# Designing a minibinder for a YkvP/CgeB glycosyl transferase-like domain

Target sequence: MAEIRRQVIRLAREFPQVCLVVGGIPEVYRLFDSLPESRRVFLPPVGADLHPALLAEMDILLVPLRDTPSNRMLSDRPLMAAGVRRIPWVASPIPAHRQWSEGGLLAATPDEWHGCLRRLILSPAEREQLGEAGRHKAEERETGRLGEAWFKAVGKSSD

Starting binder, 64 residues: QDEYDFFIAIKNFKKEDSDPFFKRLLELLEDMMYEAKKGGGGDGPFFRRAFKEFMEFLERRWRR

Backbone model:
């Protein structure tokens, strides 16, 4: 967390048009108190039904996770949510995220986080390309889930 | 339903590419914060009205 915090602050200083957005948890927002209020926004929790509406307005989703046994077991739900809304992401390479070859960039080290974020900040075209690829991946995963559920209901299974 | 209580993201504004939806979102957020400051922490009728407007704005966008 501290390393991504520093990288985000550095990027916001380099790129005046960048605004950091933190939704839901005030403690995470306060980690960025060294940024001027004009460069950061806290969005209140709005519930599961409306959370996707906030995500849809973002340009890059960040999914930083410390490398711990608990975090390695986490799912790809944030990447799925971003993909559905065509939002490119930069994410820590936990097993579930490594299965995504599309929709974003994997970053483990502070230098990788800085480079990946900088790359996406500088290229609207790449953000759009990753967003479309992420949407395609999300649709494939959703179709597979529906197909599997249907086959179980009629006594067949799908791999 | 998927439930995402938390996110970190970047909004990358361009000088000439004002995002009308995000601009309006920030205006409504500012109204909520003003009313919370003035009316004692989010229990006043003006804050509740501002919060309702904010939520309705999100609902219209999400349903498009």
């Amino acid at each position: 967390m501290a390393e991504i915090r520093r990288q985000v602050i550095r990027l916001a200083r380099e790129f005046p048009q960048v605004c950091l957005v933190v939704g839901g948890i005030p403690e995470v927002y306060r980690l960025f108190d060294s940024l001027p209020e004009s460069r950061r926004v806290f969005l209140p929790p709005v519930g599961a039904d409306l959370h996707p509406a906030l995500l849809a307005e973002m340009d890059i989703l960040l999914v930083p996770l410390r490398d711990t046994p608990s975090n390695r077991m986490l799912s790809d739900r944030p990447l799925m949510a971003a993909g559905v809304r065509r939002i490119p992401w930069v994410a820590s390479p936990i097993p579930a995220h490594r299965q995504w070859s599309e929709g974003g960039l994997l970053a483990a080290t502070p230098d990788e986080w800085h480079g990946c974020l900088r790359r996406l900040i500088l290229s609207p075209a790449e953000r759009e390309q990753l967003g479309e690829a992420g949407r395609h991946k999300a649709e494939e995963r959703e179709t597979g889930r529906l197909g599997e559920a249907w086959f179980k209901a009629v006594g067949k299974s799908s791999d | 339903q998927d439930e995402y209580d938390f996110f970190i993201a970047i909004k990358n504004f361009k000088k000439e590419d004002s995002d009308p939806f995000f601009k309006r979102l920030l205006e409504l957020l500012e109204d909520m914060m003003y009313e919370a400051k003035k009316g004692g922490g989010g229990d006043g009728p003006f804050f509740r009205r501002a919060f309702k407007e904010f939520m309705e704005f999100l609902e219209r966008r999400w349903r498009r």

The target is a spore protein YkvP/CgeB glycosyl transferase-like domain-containing protein from a Chloroflexota bacterium. The binder's single strand forms backbone hydrogen bonds with two target segments, Cys19 to Gly23 and Asp59 to Leu62. Its two helices cover a largely nonpolar surface including target Leu43, Val46 and Leu54, and its N-terminal loop reaches target Ile25 and Arg77.

All structures and binding outcomes here are computed, not measured. Each candidate carries substitutions in the binder and is compared with the reference, the best design so far.

## The strand and its flanking residues

Problem: What does I10V/F22A, in the strand and first helix, do to the starting design?

Solution: It is predicted to impair binding. In the reference, binder Ile10 packs against target Val18, Ile60 and Leu62, while binder Phe22 grazes target Val21 and Met58. Both substitutions remove nonpolar bulk, which may loosen the packing, but the candidate has no reliable pose and neither can be singled out.

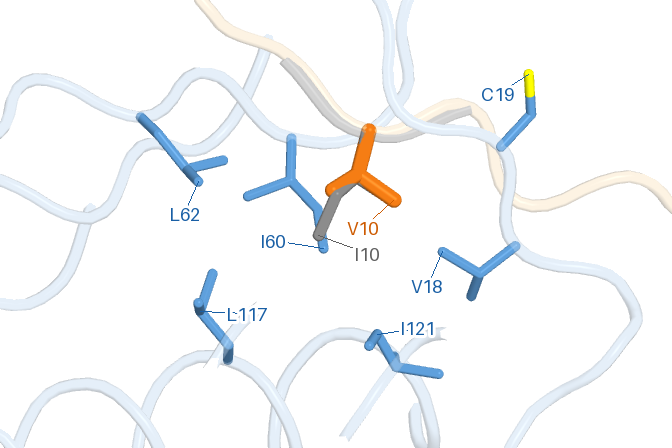
I10V near target Val18, Ile60 and Leu62, with the old side chain gray, the new one orange and target residues blue. Only one of the repeated predictions is pictured each time, with dashes for its possible hydrogen bonds; the discussion ignores those that don't recur across predictions.

Problem: How does D2S, in the N-terminal loop, compare?

Solution: Predicted binding is essentially unchanged. Binder Asp2 forms a salt bridge with target Arg77, whereas serine finds no lasting partner, and binder Tyr4 loses contact with target Pro78. The salt bridge appears to contribute little, as is common for exposed charge pairs.

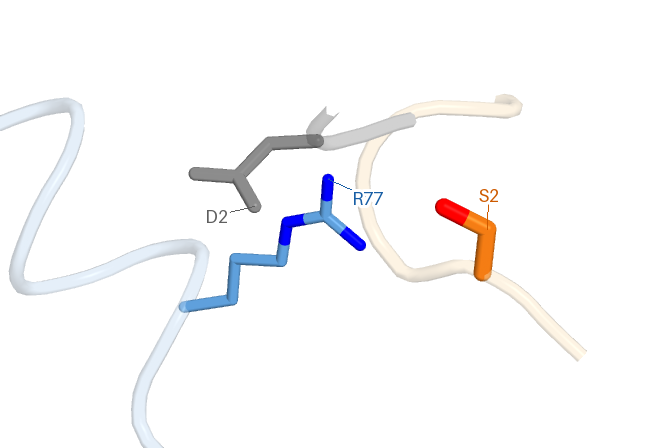
D2S beside target Arg77, with the old binder laid onto the new pose.

Problem: What follows from I8A/S18L/F22H, across the strand and first helix?

Solution: The result is a predicted loss. Binder Ile8 rests on target Val28, Leu62 and Pro64, a surface alanine would struggle to cover. Binder Ser18 has no regular partner, and histidine makes the lightly engaged position 22 more polar. With no dependable pose, these effects cannot be separated.

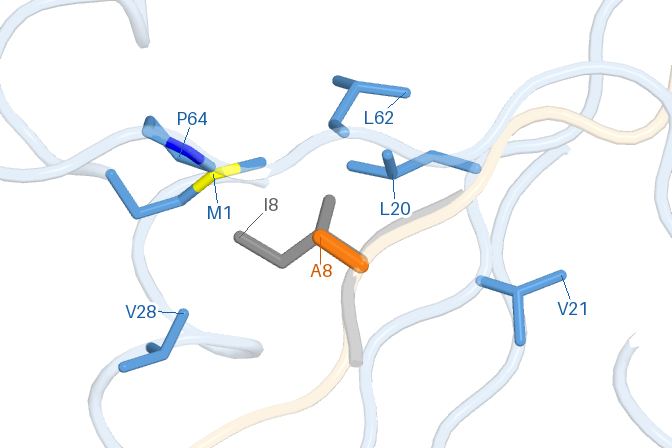
I8A among target Leu20, Val28, Leu62 and Pro64.

Problem: What is the effect of D5A/F21Y, in the loop and first helix?

Solution: The pair is expected to reduce affinity. In the reference, binder Asp5 only brushes target Gly23, Gly24 and His51, and binder Phe21 lies against target Glu57. The candidate cannot be placed with confidence, and those contacts do not explain why.

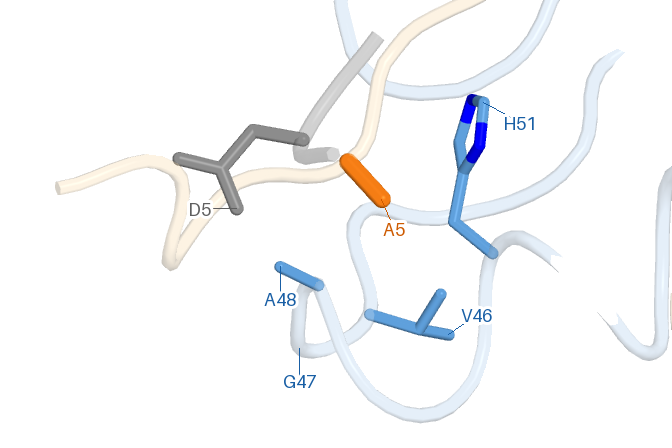
D5A near target Val46, Ala48 and His51.

Problem: How does the strand respond to I10W alone?

Solution: This substitution is predicted to diminish binding. No convincing pose remains, so the rigid indole may not fit where isoleucine meets target Val18, Ile60 and Leu62. Since the valine candidate also falls short, this site may be selective for size, although that candidate carries a second change.

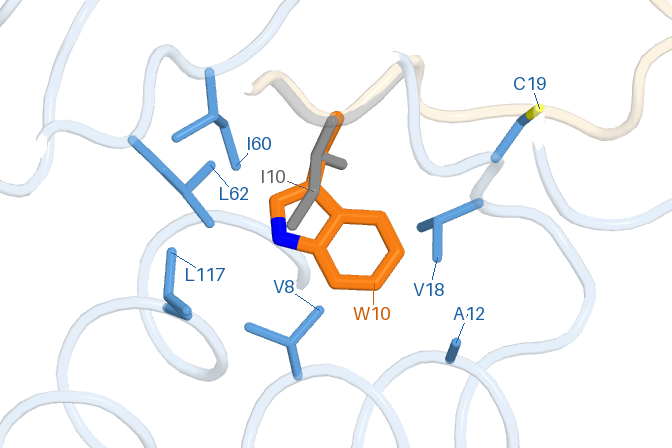
I10W among target Val18, Ile60, Leu62 and Leu117.

## The strand and the second helix

Problem: What happens with A9F/E53F, in the strand and second helix?

Solution: The pair gives a predicted gain and becomes the reference. Binder Ala9 packs only on target Met58; phenylalanine also reaches target Leu50, Leu55 and Leu61, while keeping the backbone hydrogen bond to target Val21. Binder Glu53 has no steady contact, whereas Phe53 meets target Pro26, Tyr29, Arg30 and Phe42.

The pose shifts: binder Phe7 trades its packing on target Val21, His51 and Met58 for Val46, and binder Tyr4 gains a hydrogen bond to the backbone of target Ser75. Both new rings plausibly bury nonpolar surface, but their contributions are not isolated.

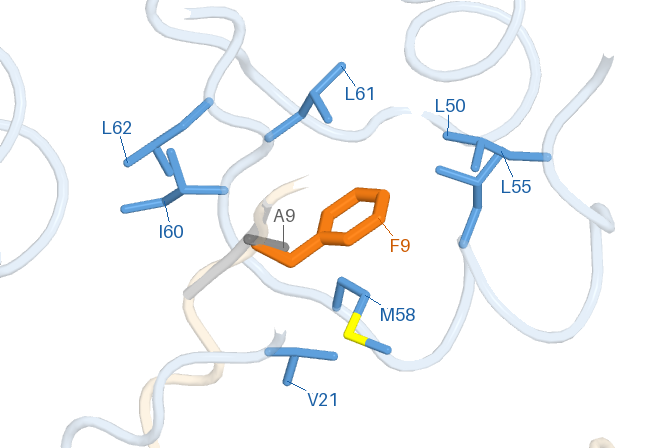
A9F among target Leu50, Leu55, Met58 and Leu61.

Problem: What does the strand substitution I8A do on its own?

Solution: It is predicted to impair binding. Binder Ile8 now packs on target Val22 and Leu62. Alanine keeps the backbone hydrogen bond to target Leu62 but packs only on target Met1, and binder Phe7 loses target Val46. Backbone pairing alone seems insufficient without a side chain that fills the adjoining space.

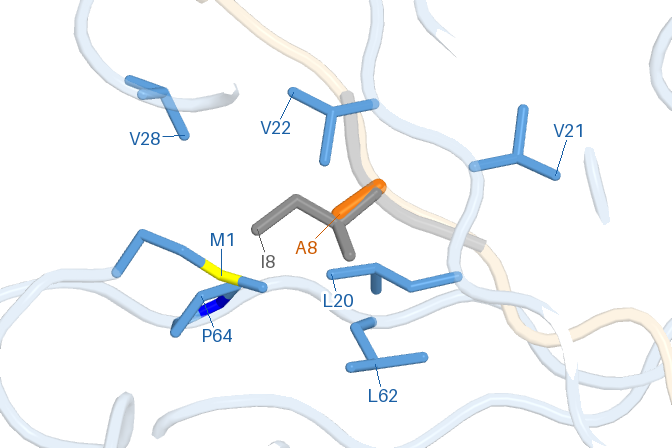
I8A near target Met1, Val22 and Leu62.

Problem: How does F6Y/R60Y, in the loop and second helix, fare?

Solution: Affinity is expected to fall. Binder Phe6 sits on target Ile25 and Val28, and binder Arg60 forms a salt bridge with target Glu37. A hydroxyl may be unwelcome on the nonpolar patch, or the missing charge may matter. The pose is too uncertain to decide.

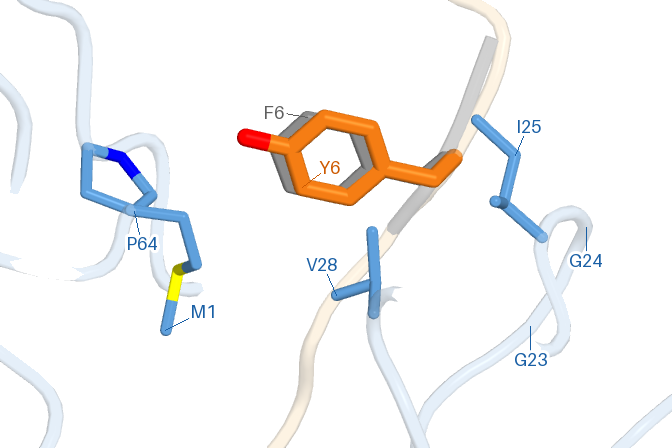
F6Y near target Ile25, Val28 and Pro64.

## The first helix and nearby loops

Problem: What comes of D5K/L28I, in the loop and first helix?

Solution: There is no clear predicted change, so the reference stays. Binder position 5 touches target Ile25 with either charge. Binder Ile28 keeps leucine's contact with target Ala53 and adds Leu54, without evident net benefit.

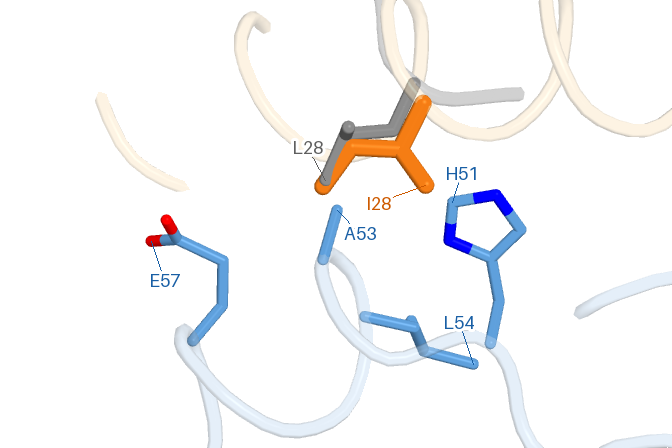
L28I beside target Ala53, Leu54 and Glu57.

Problem: What does S18L/M32I do within the first helix?

Solution: It is predicted to boost binding, and both substitutions are carried forward. Binder Leu18 reaches target Ser38, where serine has no stable contact. Binder Ile32 covers the same target residues as methionine: Val46, His51 and Leu54.

Elsewhere, binder Phe21, Leu25 and Leu29 gain packing on target Val21, Met58 and Leu54, respectively, while binder Lys11 loses its salt bridge to target Asp59. A better-seated helix is a plausible explanation. S18L also appears in an earlier predicted loss, which shows how little a combination reveals about one member.

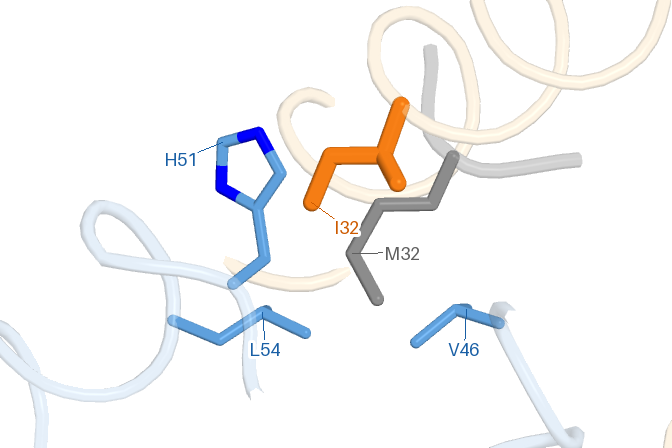
M32I beside target Val46, His51 and Leu54.

Problem: What about F13V/L28I/R49E, just after the strand and in both helices?

Solution: Together they are expected to enhance affinity, making this the new reference. Binder Val13 keeps the backbone hydrogen bond to target Gln17 but gives up phenylalanine's packing on target Gln17 and Cys19. Binder Ile28 retains leucine's partners, and binder Glu49 loses arginine's faint contact with target Glu27. Binder Ile10 gains target Ile121, but other contacts disappear, so the reason for the gain is unclear.

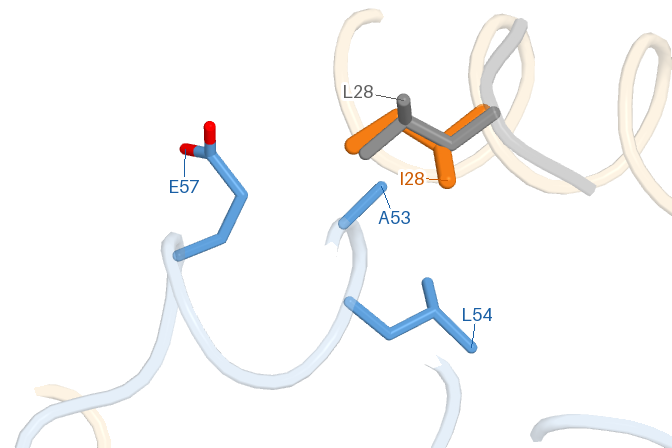
L28I near target Ala53, Leu54 and Glu57.

## The N-terminal loop and the helix face

Problem: How does the loop substitution E3V affect binding?

Solution: It brings a predicted gain and joins the reference. Both glutamate and valine merely skim target Leu74. Farther along, binder Phe7 gains packing on target Gly23, Leu43 and Val46, while binder Phe9 loses some. The benefit may be indirect, with valine altering how the loop leads into the strand.

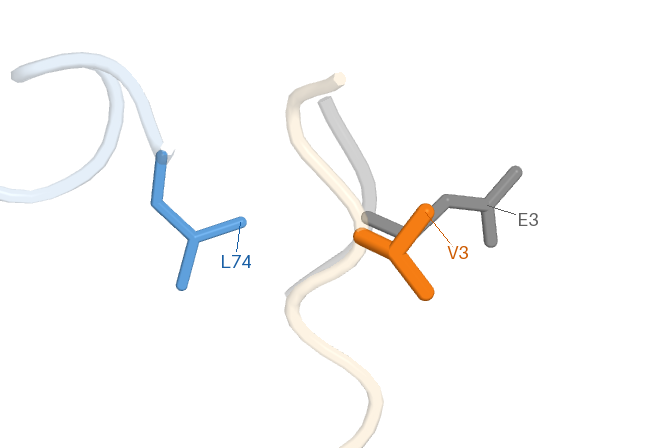
E3V beside target Leu74.

Problem: What does F6W do in the same loop?

Solution: Tryptophan is predicted to diminish binding. It retains phenylalanine's contacts with target Met1, Ile25 and Val28 and adds Pro64. However, binder Tyr4 loses its hydrogen bond to target Ser75, and binder Ile8 trades target Leu20 for Val28. The larger ring may displace its neighbors.

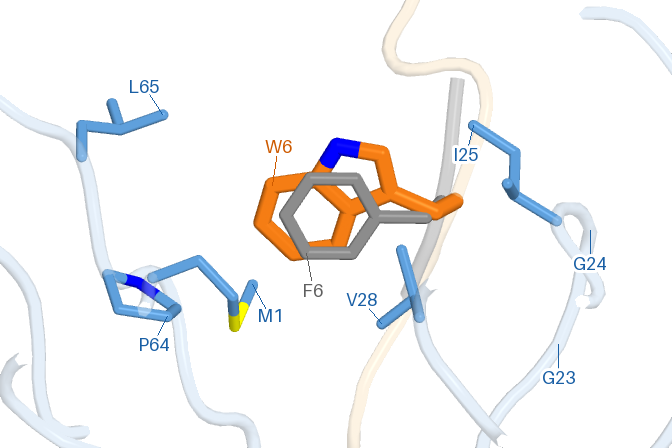
F6W among target Met1, Ile25, Val28 and Pro64.

Problem: What is the effect of F22H alone in the first helix?

Solution: It produces a large predicted loss. Binder Phe22 now packs on target Cys19 and Val41, whereas histidine scarcely reaches Val41. Binder Phe21 and Leu25 also lose target Met58 and Leu43, respectively. The smaller, more polar ring probably anchors the helix poorly, consistent with the earlier losses involving alanine or histidine here.

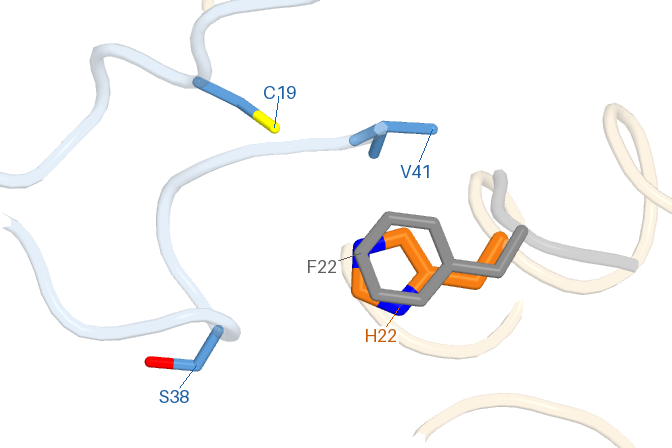
F22H near target Cys19, Ser38 and Val41.

Problem: How does Q1N/F6Q/K15P, in the loop and at the start of the first helix, compare?

Solution: This candidate is predicted to impair binding. Binder Gln6 keeps target Ile25 but loses Met1 and Val28. Binder Asn1 and Pro15, at previously unengaged positions, only graze target Arg77 and Pro16, respectively. Lost nonpolar packing at position 6 is a plausible cause, though it is not isolated.

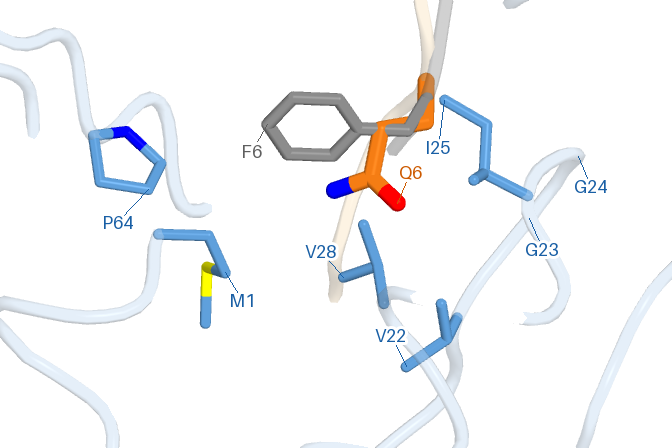
F6Q near target Met1, Ile25 and Val28.

Problem: What results from K11R/I28K, in the strand and first helix?

Solution: The pair is expected to reduce affinity. Binder Arg11 keeps lysine's hydrogen bonds and adds salt bridges to target Glu57 and Asp59. Binder Lys28 also pairs with target Glu57 but gives up isoleucine's contact with target Leu54. Binder Phe7, Phe21 and Leu25 each lose nonpolar contacts. The new charge pairs apparently fail to compensate.

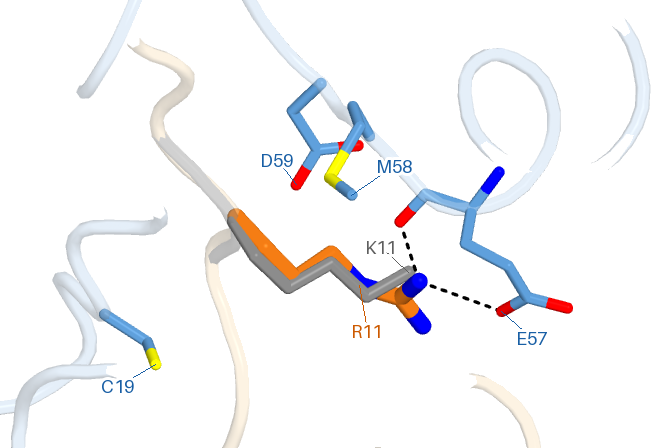
K11R beside target Cys19, Glu57 and Asp59.

## The complete interface

The best design carries E3V/A9F/F13V/S18L/L28I/M32I/R49E/E53F. It shows a large predicted gain over the start, and its interface is modelled with confidence.

Final sequence: QDVYDFFIFIKNVKKEDLDPFFKRLLEILEDIMYEAKKGGGGDGPFFREAFKFFMEFLERRWRR

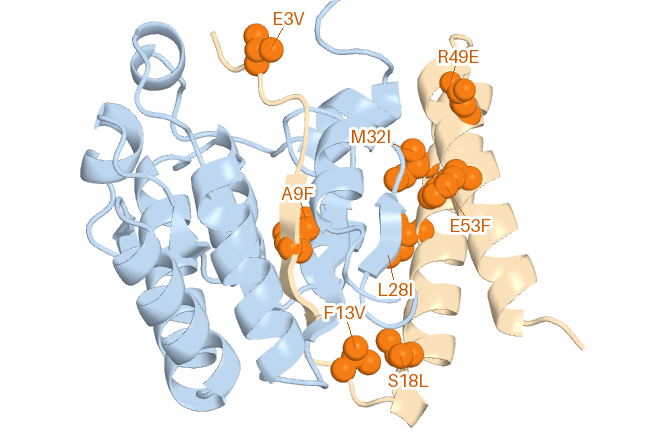
The final complex, with the target pale blue, the binder pale orange and side chains that differ from the start as orange spheres.

The predictions favor a binder strand that pairs with both target segments and supports that pairing with well-fitted nonpolar side chains. These are Ile8 against target Leu20, Leu62 and Pro64, Ile10 against target Val18, Ile60 and Ile121, and Phe7 across target Leu43, Val46 and Leu54. Introduced together, binder Phe9 and Phe53 are favored against target Leu55, Met58 and Leu61, and target Tyr29 and Phe42, respectively.

The binder's first helix does best with phenylalanine at position 22, over target Cys19 and Val41, and with aliphatic residues at positions 18, 28 and 32, though those three are never tested singly. In the loop, the predictions prefer valine to glutamate at position 3, and phenylalanine at position 6 against target Ile25 and Val28.

They disfavor alanine at binder position 8, tryptophan at 6 or 10 and, above all, histidine at 22. Salt bridges appear secondary, and adding them at the expense of nonpolar packing is not predicted to help.